# Editing a nanobody against an Hpt domain-containing protein

Target, an Hpt domain-containing protein from Chitinimonas: MMDLHGNTTEFQERLLATFWREAQGHIDAMTPLLAWLEPAASGDNQVRALERLFREAHGLKGAAQVVDRPEIAAQSRQLERLVMSVRQCEQPITSAQAAALIDAVAATQHAVLRDKQG

Starting nanobody, numbered sequentially along its chain: EVQLVESGGGLVQPGGSLRLSCAASGVISSSADAGWFRQAPGKGREFVATHLRSGGRVRTNYADSVKGRFTISRDNAGNSVYLQMNSLRAEDTAVYYCLFMQPSPSDPGDIDPYWGQGTQVTVSS

Computed backbone of the complex, before any changes:
């Protein structure tokens, strides 16, 4: 059942394995959304894509916090905040905002890949 | 379930042309948007072009690296999307994936992506 060393280590390994699967799912879900971040893509599906990107960033941030992965949590939080600021603006997304979102997604993806390899 | 089949890839010399096709089966919403991505060896999947039908007006967008050379189009029914690739360069070598995105039937505030399996384009002397 539980012992202090084996059970704790086994639990941490299972928690991390679950985290890596969830993190990969979040990262994969972000990729198609990039097609809709351009200013020319404005419309209902861009709104849906930004909402989905917010949810993926929010979920990844929460999962990273649970397993104490602060770099991933920080990149996810930055992406989450940037998406929120774009969503709150009543004007069409600008080229600068689109570039910033694309960079933030890439930074989040790279943080996951670096940490997993680590 | 939506299934996508790409075709039209192949080997071509620099300066040549290819036309990619992607046929969707299953239920495609009138609000579905389509696009093309590509993935070169050792790189991430990158955006190439979109054909947006959502919102009732057709809009197209292209990555800077392909503007003026590639043209995305779609049949009137909207179930097939095409990518005309002219003036091909070695750096266009990649697997090309078509994408449809549409509002989720089970959660209208969400969006469902559907990818094809990809078609290889190789630009080589």

Nothing was tested at the bench, so every structure and every effect on binding below is a computed prediction.

## Design 1: Ile111→Leu and Pro113→Leu

This CDR3 variant was predicted to bind more weakly than the template, meaning the best design so far, here the starting nanobody. Leu111 lay against target Arg48 and Ala49 instead of Asn45 and Arg48, while Leu113 kept proline's contact with target Pro32. Elsewhere, binder Thr50 left target Ala35 and binder Met101 left Pro32. The two edits' effects could not be separated, and neither was kept.

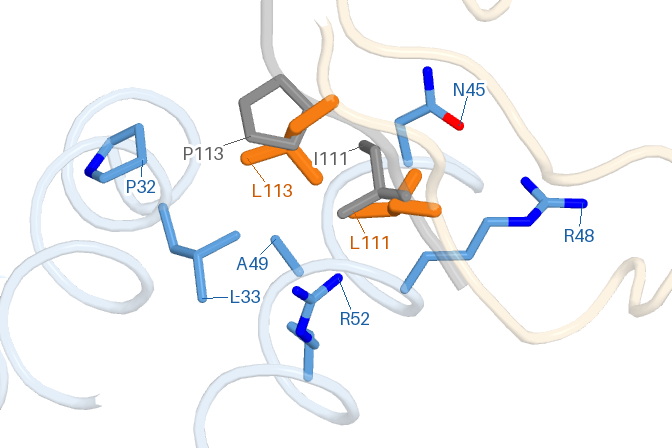
Ile111→Leu and Pro113→Leu, with old side chains gray, new ones orange and target residues, including Pro32, Asn45, Arg48 and Ala49, blue. Each close-up shows one of several predicted models, with close polar atoms joined by dashes; only those that persist from model to model count as bonds in the text.

## Design 2: Thr50→Phe

With Thr50→Phe in CDR2, predicted binding improved. Threonine had touched only target Ala35, whereas phenylalanine reached Trp36 and the adjoining loop at Glu38, Ala40 and Ala41. Binder Phe47 also shifted onto that loop, and binder Asn61 gained a hydrogen bond to its backbone. The broad ring probably buried enough surface to outweigh losses elsewhere, including binder Asp33's hydrogen bond to target Trp36. This became the template.

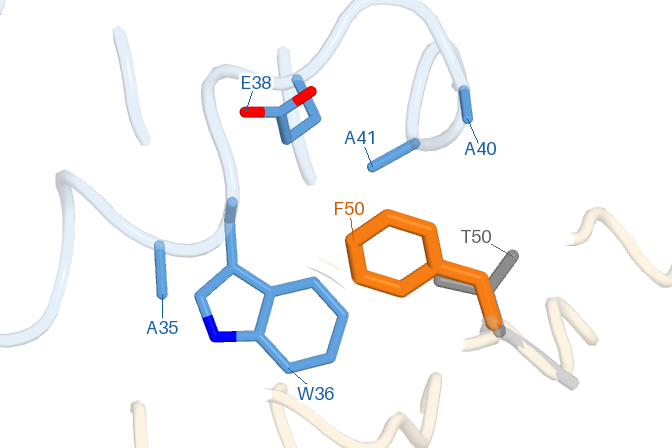
Thr50→Phe near target Ala35, Trp36, Glu38, Ala40 and Ala41, with the old binder laid onto the new pose.

## Design 3: Leu99→Gly and Ile111→His

The modelled effect of these CDR3 edits was unfavorable, and both were dropped. Leu99 had rested on target Trp36, which glycine hardly reached. His111 hydrogen-bonded to target Asn45 but lost isoleucine's contacts with Arg52. Both edits removed hydrophobic surface, so either could have been responsible.

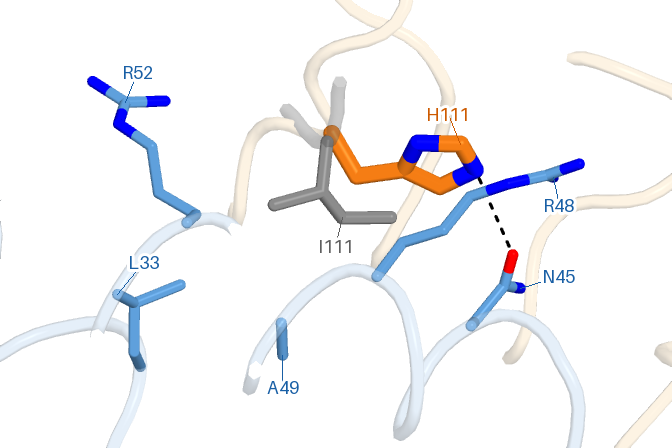
Ile111→His with target Leu33, Asn45, Arg48, Ala49 and Arg52.

## Design 4: Met101→Gly

The computed outcome of Met101→Gly in CDR3 was an improvement in binding. Glycine gave up methionine's packing against target Trp36, Asn45 and Ala49 but kept the backbone hydrogen bond to Asn45. Binder Ile111 now reached Trp36 and Ala49, suggesting that removing one side chain let another fit better. The edit joined the template.

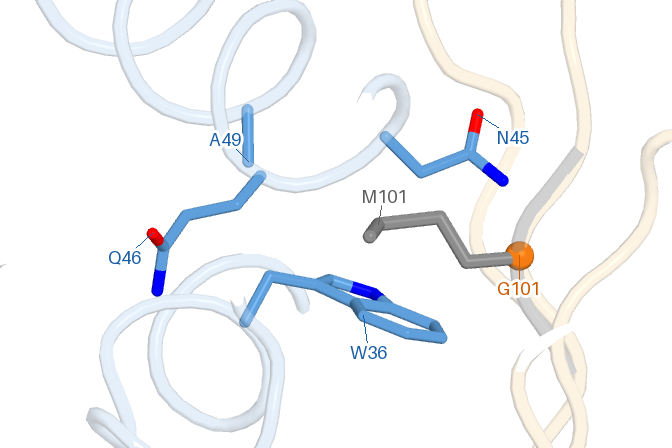
Met101→Gly with target Trp36, Asn45 and Ala49.

## Design 5: Pro103→His

For Pro103→His in CDR3, the prediction was a loss of affinity, so proline stayed. Both residues lay against target Arg48, but with histidine, binder Ser31 lost its backbone hydrogen bond to target Asn45 and binder Asp33 stopped packing there. The larger ring may have disturbed neighboring CDR1.

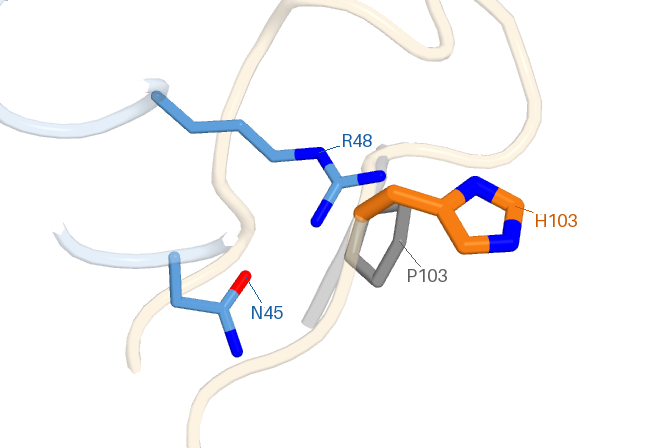
Pro103→His beside target Asn45 and Arg48.

## Design 6: Leu52→Arg

The Leu52→Arg variant was a weaker predicted binder than the template and was set aside. This CDR2 leucine had touched target Ala41; arginine instead met Ser42 and hydrogen-bonded to its backbone. Binder Arg59 and Asn61 lost their own bonds to that target loop, so the long, charged newcomer apparently displaced more than it supplied.

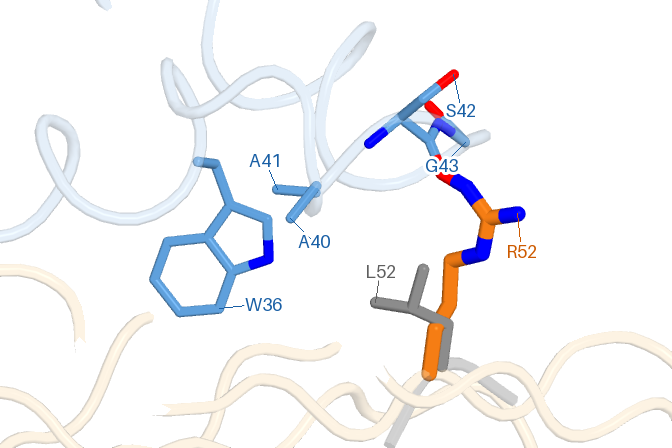
Leu52→Arg with target Trp36 and the loop from Ala40 to Gly43.

## Design 7: Gln102→Gly

With Gln102→Gly in CDR3, predicted binding deteriorated, and glutamine was retained. Either residue only grazed target Asn45, so direct contacts did not explain the result. Binder Ile111 gained contacts, but Ser31 and Asp33 of CDR1 loosened their hold on Asn45, perhaps because glycine changed the shape of CDR3.

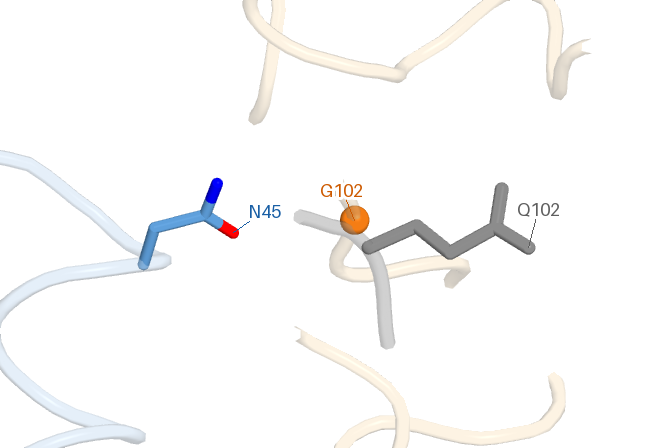
Gln102→Gly beside target Asn45.

## Design 8: Asp33→Trp and Leu52→Trp

Together, these edits were strongly unfavorable for modelled binding and were discarded. Binder Asp33 had packed against target Trp36 and hydrogen-bonded to Asn45, while binder Leu52 had covered target Ala41. The variant could not be placed reliably on the target. Two tryptophans may simply have been too bulky, though neither could be blamed alone.

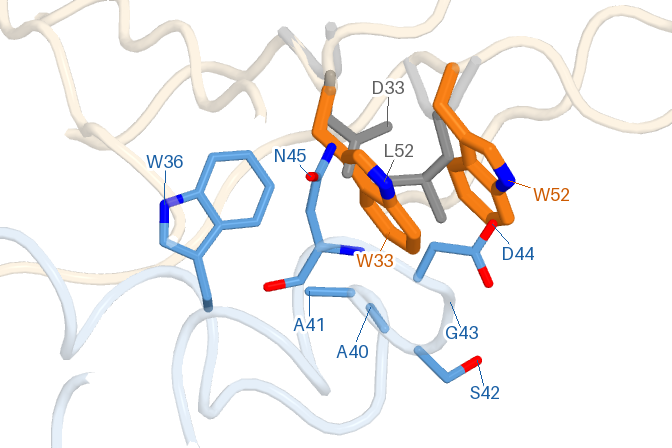
Asp33→Trp and Leu52→Trp laid onto the template's pose, near target Trp36, Ala41 and Asn45.

## Design 9: Pro103→Gln

The predicted outcome of Pro103→Gln was essentially no change in binding, and the template stood. Glutamine preserved the contact with target Arg48. Binder Ser31 lost its hydrogen bond to target Asn45 while binder Arg59 gained one to target Ser42, possibly an even trade.

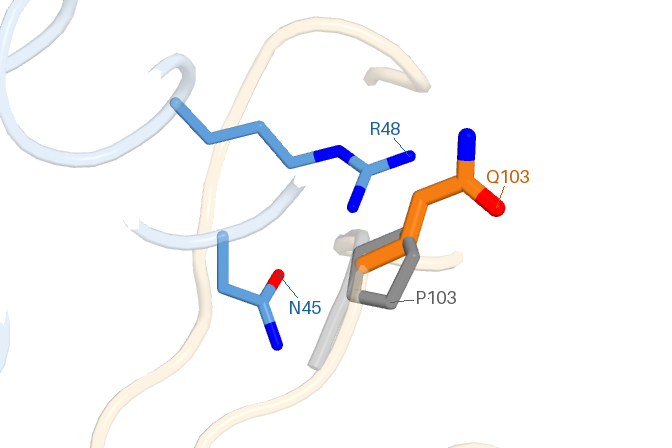
Pro103→Gln beside target Asn45 and Arg48.

## Design 10: Pro103→Phe

For Pro103→Phe, the prediction was a large loss of affinity. Proline, which was kept, had leaned on target Arg48, but phenylalanine yielded no trustworthy complex. Taken with histidine and glutamine, this suggested room for a flexible chain but not for a rigid aromatic ring.

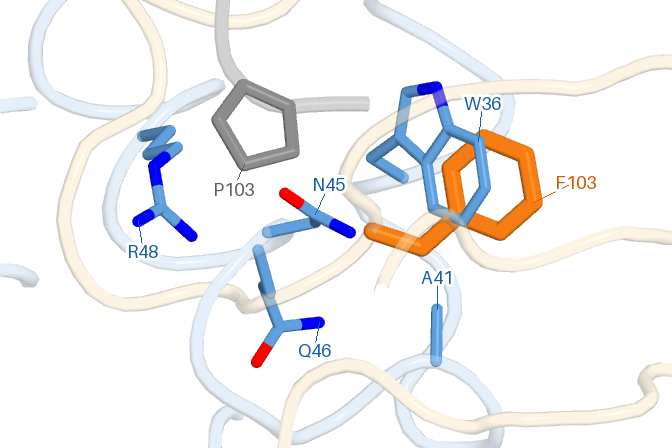
Pro103→Phe laid onto the template's pose, near target Trp36, Asn45 and Arg48.

## Design 11: Ser31→Arg

The Ser31→Arg variant was predicted to bind about as well as the template and was not adopted. The hydrogen bond from this CDR1 position to target Asn45 survived, presumably because it used the binder's backbone. Arginine brought a positive charge near target Arg48, with no evident net cost.

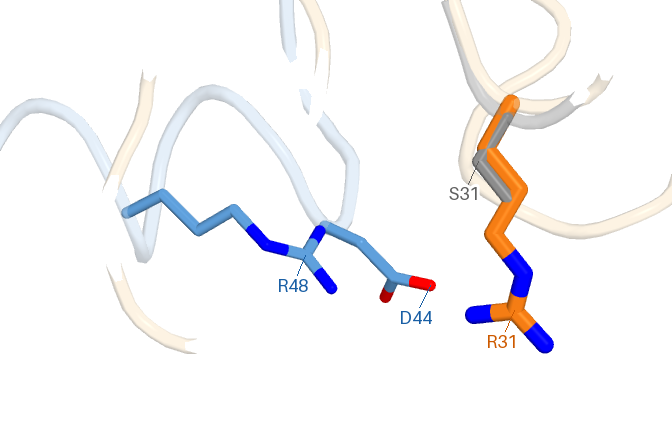
Ser31→Arg with target Asp44 and Arg48.

## Design 12: Asp107→Tyr and Ile111→Leu

With these CDR3 edits, predicted binding improved, and both entered the template. Asp107 had made no steady contact, and tyrosine merely brushed target Arg55. Leu111 kept isoleucine's partners, adding target Leu33 and a hydrogen bond between its backbone and that of Arg48. The salt bridge to target Arg52 passed from binder Asp110 to Asp112. The contacts pointed toward a better fit for leucine, but neither edit was tested alone.

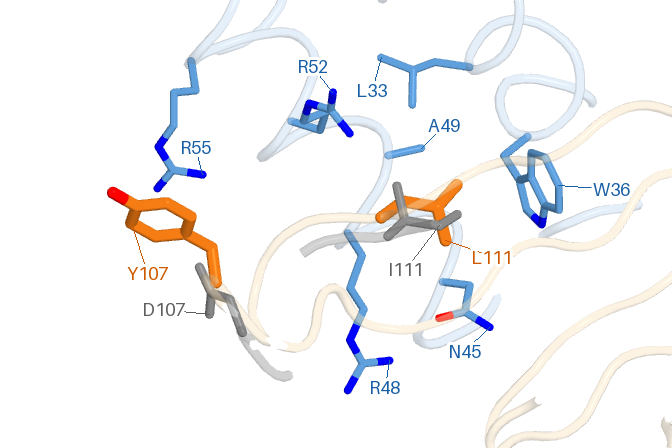
Asp107→Tyr and Ile111→Leu with target residues including Leu33, Trp36, Arg48, Arg52 and Arg55.

## Design 13: Asp110→Arg

This charge reversal in CDR3 was unfavorable for computed binding, so aspartate remained. It had formed a salt bridge with target Arg55, whereas arginine lost that bridge and sat against the likewise positive Arg52. Binder Leu111 also lost its backbone bond to target Arg48. This arginine-rich helix probably prefers an acidic partner here.

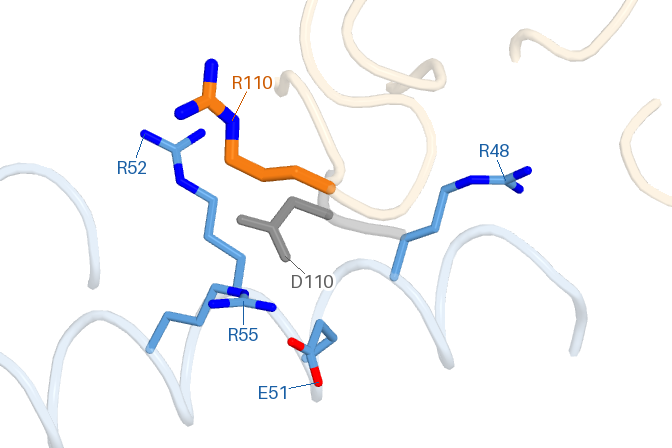
Asp110→Arg with target Arg48, Glu51, Arg52 and Arg55.

## Design 14: Leu52→Arg

On the newer template, the outcome of Leu52→Arg was a large loss of predicted binding, and leucine stayed. Arginine kept the contact with target Ala41 this time and again bonded to the Ser42 backbone. However, binder Ser54, Arg59 and Asn61 lost their hydrogen bonds to target Asp44, Ser42 and Ala40, respectively. As before, it seemed to disrupt an existing network.

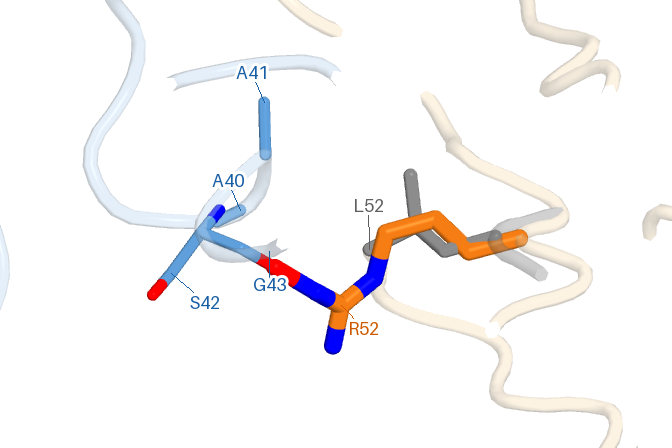
Leu52→Arg beside the target loop from Ala40 to Gly43.

## Design 15: Phe50→Thr

For the reversion Phe50→Thr, the prediction was a steep fall in affinity. The ring had spanned target Ala35, Trp36 and Ala41, while threonine reached only Ala35, and binder Phe47 lost target Ala40. This reinforced the inference that the patch needs a large nonpolar cover, and phenylalanine was retained.

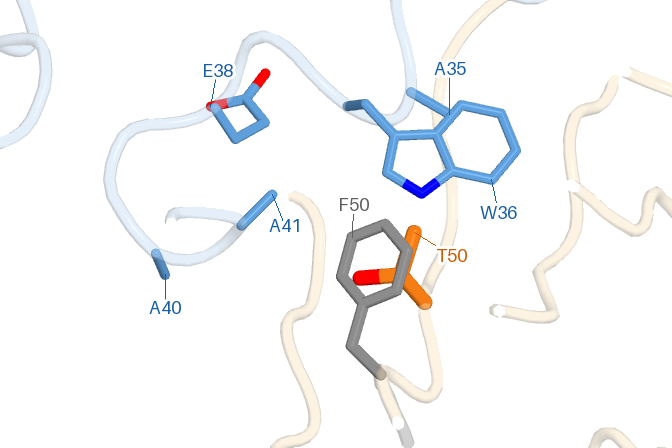
Phe50→Thr with target Ala35, Trp36, Glu38, Ala40 and Ala41.

## Design 16: Leu111→Asp

The Leu111→Asp variant was a far weaker predicted binder than the template and was rejected. Leucine had nestled among target Leu33, Trp36, Asn45, Arg48 and Ala49; with aspartate, no reliable binding arrangement emerged. Despite the arginines nearby, burying a charge in this largely nonpolar site was probably too costly.

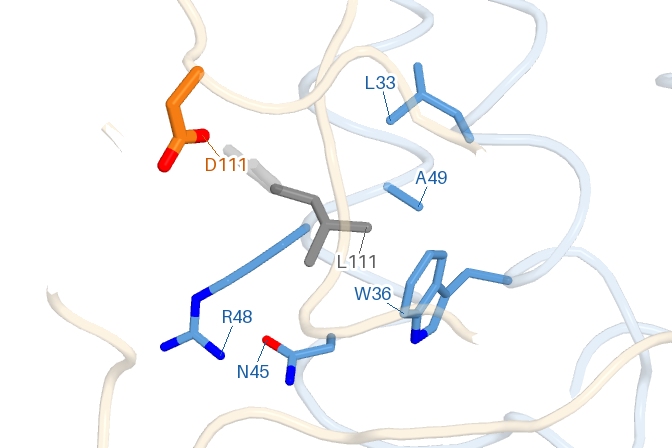
Leu111→Asp laid onto the template's pose, among target Leu33, Trp36, Asn45, Arg48 and Ala49.

## Design 17: Pro113→Leu

With Pro113→Leu in CDR3, predicted binding deteriorated sharply, so proline was kept. Leucine still touched target Pro32 and Leu33 but no longer Trp36, which also lost its hydrogen bond with binder Asp33. Proline's constrained backbone may hold CDR3 in shape. This edit might also explain the loss in design 1, although the template differed.

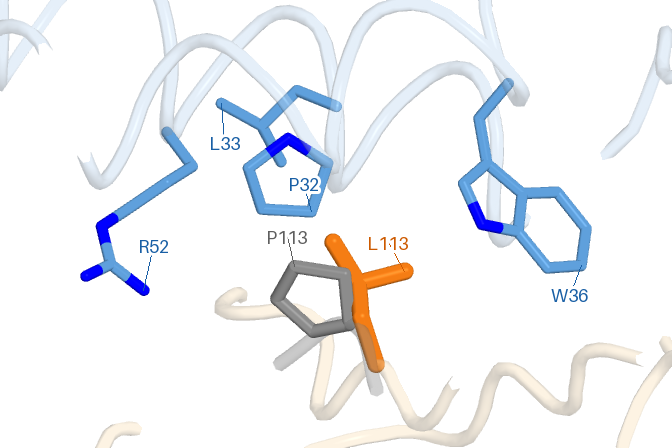
Pro113→Leu with target Pro32, Leu33, Trp36 and Arg52.

## Design 18: Phe50→Thr and Leu52→Arg

The modelled effect of this CDR2 pair was strongly unfavorable, leaving the template unchanged. The original residues had together covered target Ala35, Trp36 and Ala41, and the variant's placement was too uncertain to assign contacts. Each edit had been damaging alone, and neither rescued the other.

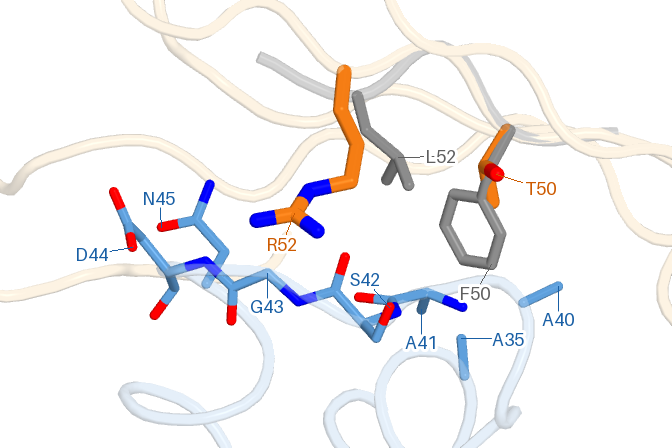
Phe50→Thr and Leu52→Arg laid onto the template's pose, near target Ala35, Ala40, Ala41 and Ser42.

## What the predictions favor

Design 12 was the best overall, carrying Thr50→Phe, Met101→Gly, Asp107→Tyr and Ile111→Leu. It was predicted to bind far better than the starting nanobody, with a confidently modelled interface.

Its sequence: EVQLVESGGGLVQPGGSLRLSCAASGVISSSADAGWFRQAPGKGREFVAFHLRSGGRVRTNYADSVKGRFTISRDNAGNSVYLQMNSLRAEDTAVYYCLFGQPSPSYPGDLDPYWGQGTQVTVSS

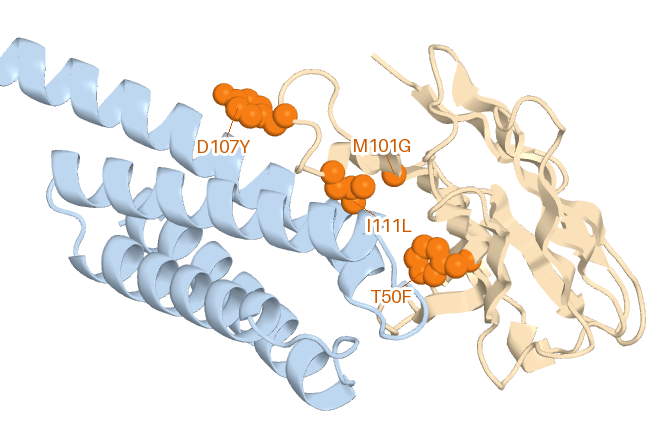
The final complex, with the target pale blue, the binder pale orange and side chains that differ from the start as orange spheres.

The predictions favored a close nonpolar fit around target Trp36. On the binder, this meant an aromatic ring at position 50, a branched hydrophobic side chain at 111 and proline at 113, with Leu99 alongside. Glycine at 101 apparently left room for residue 111 to settle in.

At the target loop, the preferred binder had leucine at 52, which left its Arg59 and Asn61 free to hydrogen-bond to the target backbone. Binder Ser31, Asp33 and Gly101 held target Asn45, while the binder's acidic Asp110 and Asp112 paired with target Arg55 and Arg52.

The predictions argued against threonine at binder position 50, arginine at 52 or 110, aspartate at 111, leucine at 113, glycine at 102, aromatic rings at 103 and paired tryptophans at 33 and 52. Overall, they favored side chains that covered the target's nonpolar surface while preserving most of the polar contacts around it.